The starting design was an 89-residue minibinder that lay against the FAD assembly factor SdhE of Francisella tularensis subsp. tularensis, mainly through its first and fourth helices.

Target sequence: MLIKNNDLIFSSVDKIKYSARRGMLELDIILAPYLNNCYMHEDLANKKLFVEFLTSEDSDMFDWLFKGVTPPQRYQQLIDKIIKEKKKFNQTKLK

Starting binder: SNNLTRDQIQDRAELATDVMLDRFALVFGKREARRAKREAKTNASRERVLRRAARRMKRASKKSKRLRYYYRSFMRLFPVFLSHIKRLQ

Modelled complex:
């Protein structure tokens, strides 16, 4: 089911998480801390940027997030934040 | 691309390990995954832990399509992990 980008930007965290579901489980896992902890507090521009990011192909997101392939410049800060939030979550789980 | 610093490469190797073990937890449980994470303190021990996990995940994958999906997801990251730690050697 497709949700229009404007509707998604203002949606609840659960609706955003459903729309962010990927065909690759590893992408679901790495995106979850950012979605749970950051997305609802982002300003409008960054919410729009994340929704745009979700239109990327799974293979591109995999390359950027896991392989370290240089992403489009507009996504660099977002990707860094996604990775940072996942690392923070992992550290909390271990302690 | 390949312009990562050594610290960034290490971060990506650790990230791949953590996500692989999160997947392992879906099959064998959180306790087993936490034990594996505690054992994986160096890149050498991470590799050993992940190779052992891969063998167990492969065996389990024969039982159902869901377990095979988890194994395929796990194995997509293994070459990525190996590539990163080879760069650090």
């Amino acid at each position: 089911m497709l949700i229009k980008n404007n509707d998604l930007i203002f949606s609840s965290v659960d609706k955003i998480k459903y729309s962010a579901r990927r065909g690759m489980l590893e992408l679901d896992i790495i995106l979850a801390p950012y979605l749970n902890n950051c997305y609802m507090h982002e300003d409008l521009a960054n919410k729009k940027l994340f929704v745009e990011f979700l239109t990327s192909e799974d293979s591109d997101m995999f390359d950027w997030l896991f392989k370290g392939v240089t992403p489009p410049q507009r996504y660099q800060q977002l990707i860094d934040k996604i990775i940072k939030e996942k690392k923070k979550f992992n550290q909390t789980k271990l302690k | 691309s390949n312009n990562l610093t050594r610290d960034q490469i290490q971060d990506r190797a650790e990230l791949a390990t953590d996500v692989m073990l999160d997947r392992f937890a879906l099959v064998f449980g959180k306790r087993e995954a936490r034990r594996a994470k505690r054992e994986a303190k160096t890149n050498a021990s991470r590799e050993r832990v992940l190779r052992r996990a891969a063998r167990r995940m492969k065996r389990a994958s024969k039982k159902s399509k869901r377990l095979r999906y988890y194994y395929r997801s796990f194995m997509r990251l293994f070459p990525v992990f190996l590539s990163h730690i080879k760069r650090l050697q």

All complexes here were modeled, and the binding outcomes are predictions drawn from them, not measurements. Binder L15, V19, L77 and V80 gathered around target F66. Nearby, binder S73 and R76 engaged target E26, while binder D11 and D22 paired with target K87 and K86.

The first candidate combined R12→Y, D18→H and D22→Q. Judged against the start, its predicted hold was far looser. The original residues had hydrogen-bonded to the target's W64 backbone and N90 and formed a salt bridge with K86. The binder now sat differently, with Y12 against target Y39, L44, K47 and V51. Those polar links may together have set the original orientation.

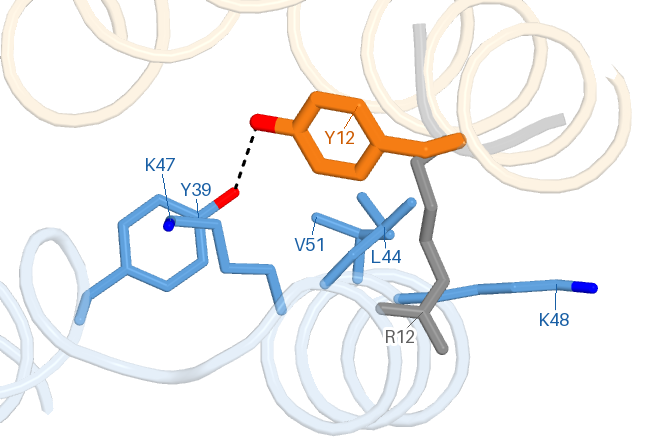
R12→Y near target Y39, L44, K47 and V51, with the old binder laid onto the new pose (old side chain gray, new orange, target blue). Dashes in these pictures mark polar contacts in a single prediction; the discussion ignores those that don't recur across predictions.

Once V80→W and H84→W were made, the modeled interaction was badly undermined. Binder V80 had nestled against target F62, F66 and K67, and H84 had hydrogen-bonded to the F66 backbone. Two tryptophans may have been too bulky, but the binder could not be placed reliably enough to tell.

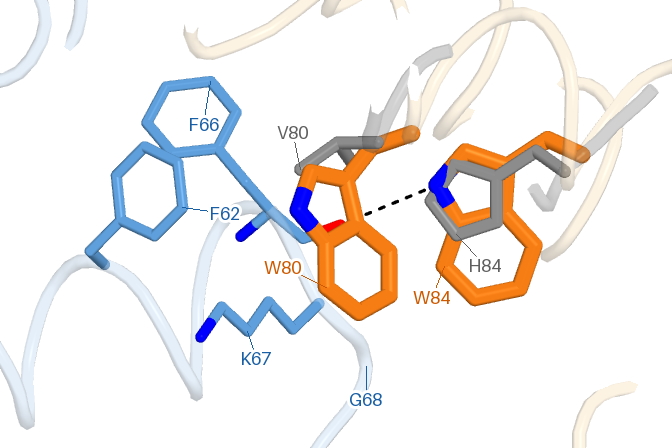
V80→W and H84→W beside target F62, F66 and K67.

Next came L15→N, L26→S and H84→E, which neither raised nor lowered predicted affinity. N15 gave up packing against target I30 and F66 but hydrogen-bonded to N90 and the I83 and K87 backbones. S26 lost a marginal contact, and E84 lost the bond to target F66. New polar links, including binder E14 to target K87, may have compensated.

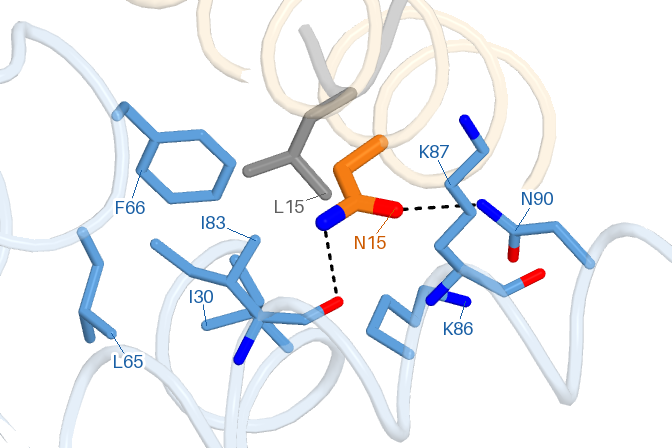
L15→N among target I30, F66, I83, K87 and N90.

With S73→K, binding was predicted to be probably worse. Serine had hydrogen-bonded to target E26, whereas lysine only grazed G23 and E26. Despite its complementary charge, it may have been too long to pair with so close a glutamate.

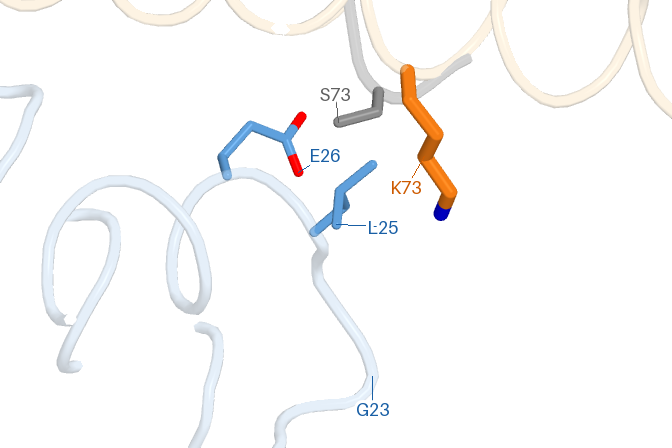
S73→K beside target G23, L25 and E26.

The candidate with L4→T and R12→L had a computed hold neither firmer nor looser than the start's. T4 lost a faint contact with target G68. L12 exchanged arginine's bond to the target W64 backbone for packing against F66, plausibly an even trade.

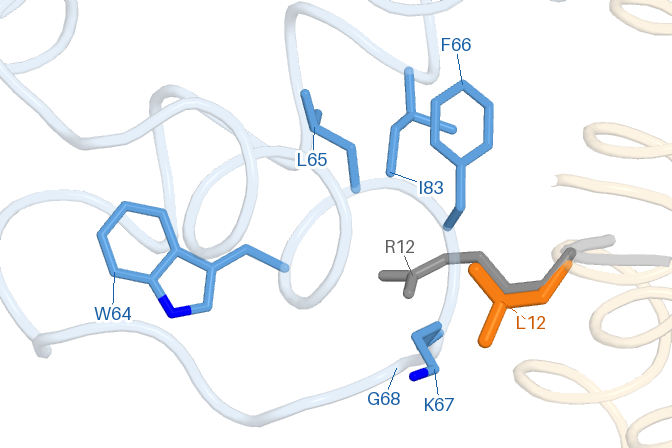
R12→L near target W64, F66 and I83.

Once D11→E was made, the predicted interaction was strengthened, and this became the best design so far. Glutamate kept the salt bridge to target K87 and added packing against I83 and K87. Its extra methylene likely supplied reach and nonpolar surface without sacrificing the charge.

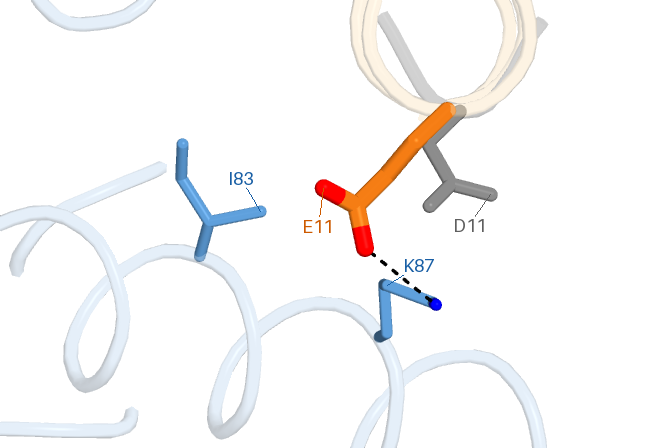
D11→E beside target I83 and K87.

On that background, Y69→R raised predicted affinity and was also kept. Both side chains rested against target L25, and binder R23 gained a hydrogen bond to the L25 backbone. A positive, flexible residue may suit this stretch, which includes the acidic target E26 and D28, though position 69's own contacts did not explain the gain.

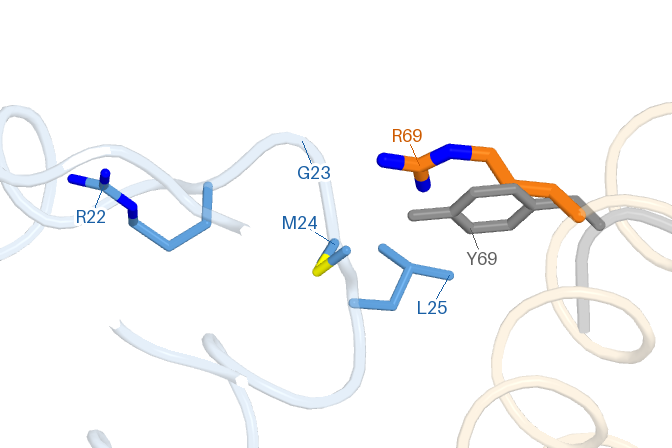
Y69→R near target R22, G23, M24 and L25.

With N2→M, E11→D and K37→L, the binder was expected to bind worse than the best design so far. M2 reached target T70 and Q76, and L37 retained contact with target L94 while removing a positive charge near K93. However, binder positions 11, 12 and 15 all lost their packing against target I83. Undoing the glutamate is a reasonable suspect, although this candidate did not isolate it.

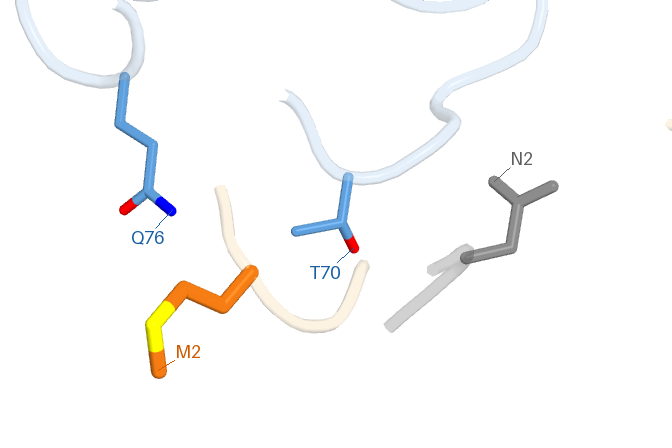
N2→M near target T70 and Q76, with the old binder laid onto the new pose.

The K30→E candidate's modeled hold was no firmer or looser than that of the best design so far. Lysine had lacked a steady partner, and glutamate formed a salt bridge with target K93. Losses elsewhere, including binder R76's packing against target M24 and E26, may have offset it.

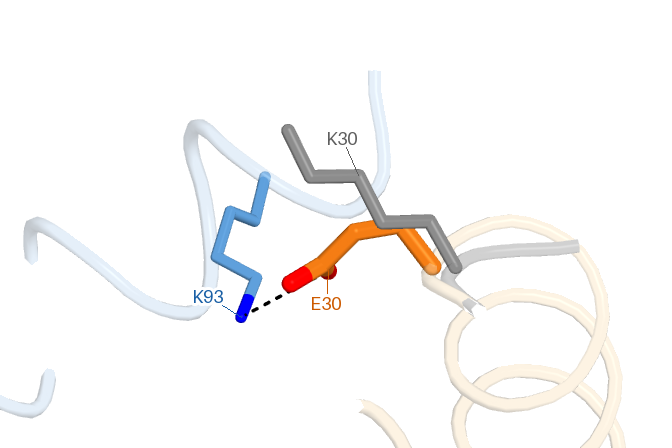
K30→E beside target K93.

After S73→A, the predicted interaction was preserved. Alanine still touched target L25 but could not make serine's hydrogen bonds to E26. Taken with the lysine result, this suggests that small size mattered more here than the hydroxyl.

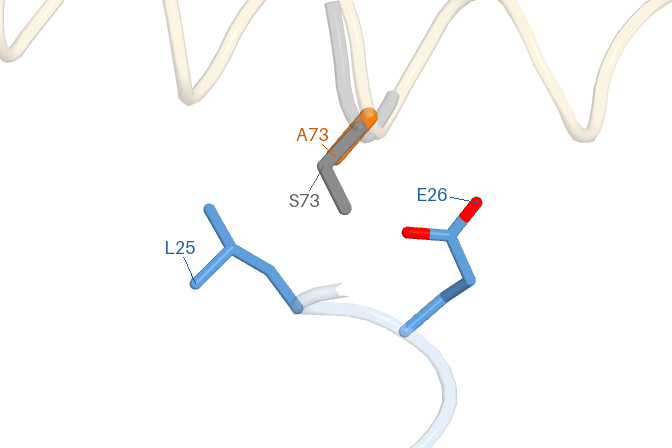
S73→A beside target L25 and E26.

Together, T5→S, R23→P and Y70→P raised computed affinity, and all were carried forward. Position 5 had no lasting target contact either way. Position 23 shifted from target L25 to I29, P70 stayed against L25, and binder R69 gained a bond to the target R22 backbone. Proline usually strains a helix, so a local adjustment may have improved the fit, but no single substitution can be credited.

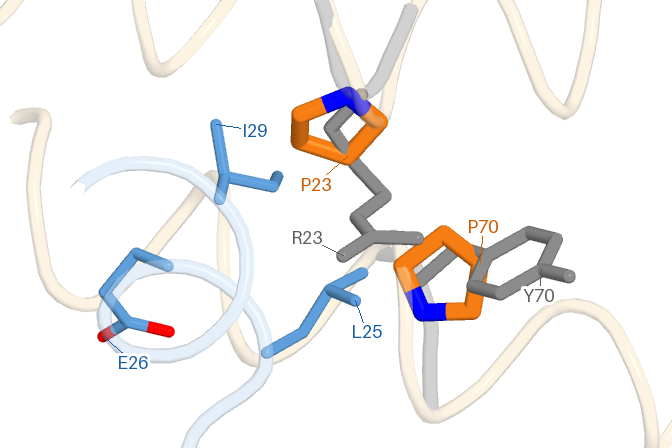
R23→P and Y70→P near target L25, E26 and I29.

With R12→W, the binder was expected to bind about equally well. Arginine had bonded to the target W64 and L65 backbones and leaned on I83, whereas tryptophan lay against G68. As with leucine, nonpolar contact apparently could stand in for those bonds.

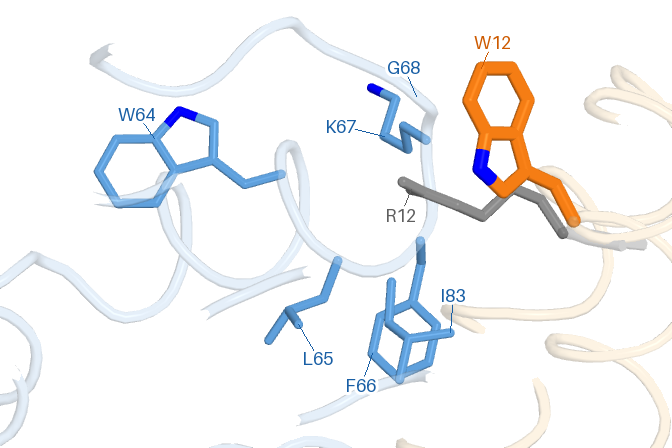
R12→W near target W64, L65, G68 and I83.

Judged against the best design so far, the candidate with P23→T and K30→E had a slightly firmer predicted hold, and both were kept. T23 only brushed target L25 and I29, but binder L26 settled against L25, and E30 again paired with target K93. Since K30→E alone had been neutral, the gain may have depended on threonine or on the changed background.

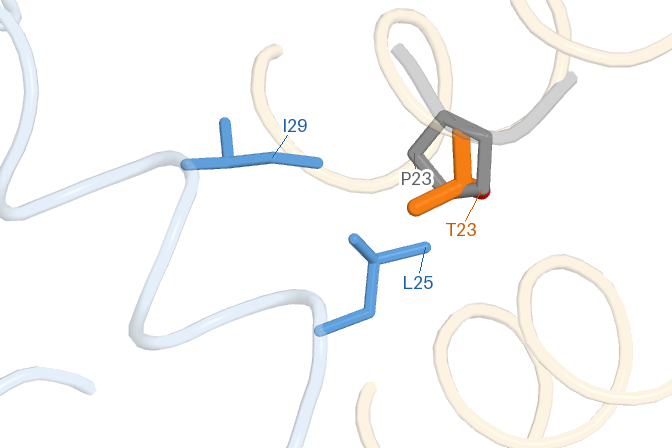
P23→T beside target L25 and I29.

Once P70→M and I85→V were made, the modeled interaction was essentially preserved. Methionine took over proline's contact with target L25, and binder position 85 had no steady target partner before or after.

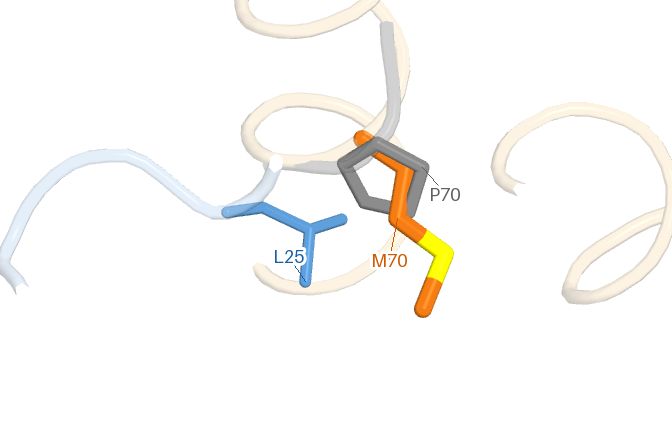
P70→M beside target L25.

P70→F neither raised nor lowered predicted affinity. The ring also met target L25, while a few links elsewhere dropped out, including binder D22's salt bridge to target K93. Extra hydrophobic bulk seemed to bring no net benefit.

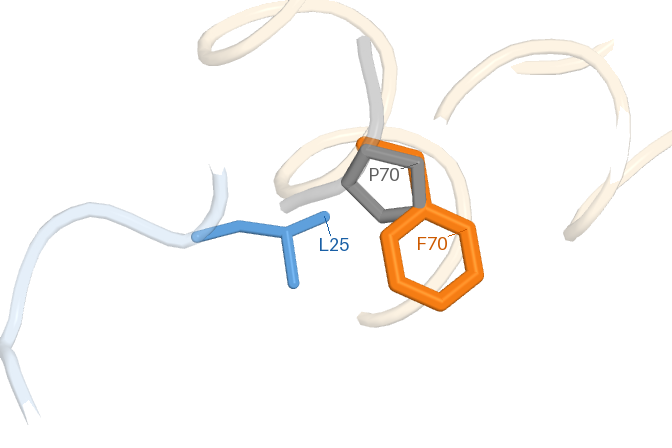
P70→F beside target L25.

With E11→Y, the binder was predicted to bind about as well. Tyrosine lost the salt bridge to target K87 but lay against I83 and K87, while binder E14 took over the charge pairing. That handover may explain the tolerance.

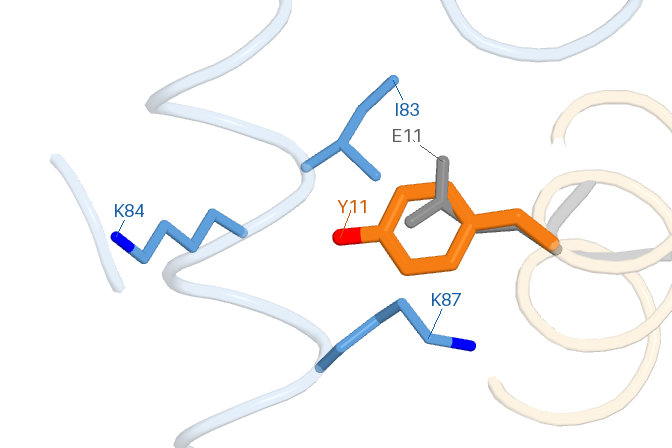
E11→Y near target I83, K84 and K87.

The candidate with N2→S, R35→K and P70→Y had much the same computed hold as the best design so far. Position 2 still skimmed the target's G68 to T70 loop, position 35 remained without a steady partner, and tyrosine met target L25 as proline had. Binder R69 lost its contacts with target R22, L25 and D28 at no evident cost, which the contacts left unexplained.

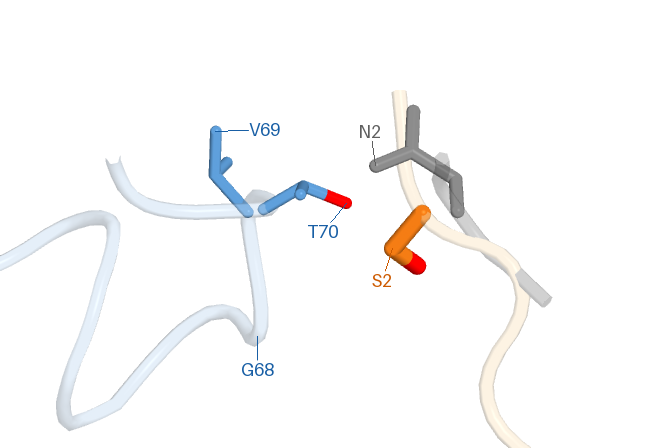
N2→S near target G68, V69 and T70.

The best design overall carried T5→S, D11→E, R23→T, K30→E, Y69→R and Y70→P. It was predicted to bind far better than the start, with a confidently modeled interface.

Final binder: SNNLSRDQIQERAELATDVMLDTFALVFGEREARRAKREAKTNASRERVLRRAARRMKRASKKSKRLRRPYRSFMRLFPVFLSHIKRLQ

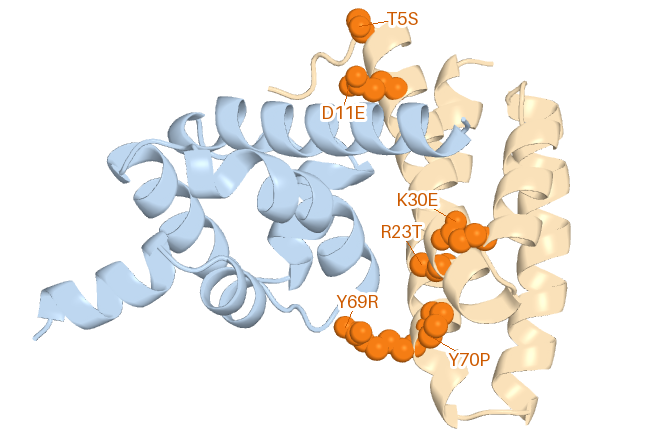
The final complex, with the target pale blue, the binder pale orange and side chains that differ from the start as orange spheres.

For this target, the predictions favor a hydrophobic center with polar partners around it. Binder L15, V19, L77 and V80 covered the patch formed by target I29, I30, F62, F66 and I83, though asparagine was tolerated at 15 in one combination. Acidic binder residues at 11, 22 and 30 faced target K87, K86 and K93, and position 11 did best with more reach than aspartate offers. Binder arginines at 69 and 76 complemented target D28 and E26, while binder D18 hydrogen-bonded to target N90.

The models also favor a small residue at binder position 73. Position 70 accepted proline, methionine or an aromatic ring against target L25, and position 12 accepted arginine, leucine or tryptophan. They argue against paired tryptophans at 80 and 84, against replacing the charged residues at 12, 18 and 22 all at once, and probably against lysine at 73.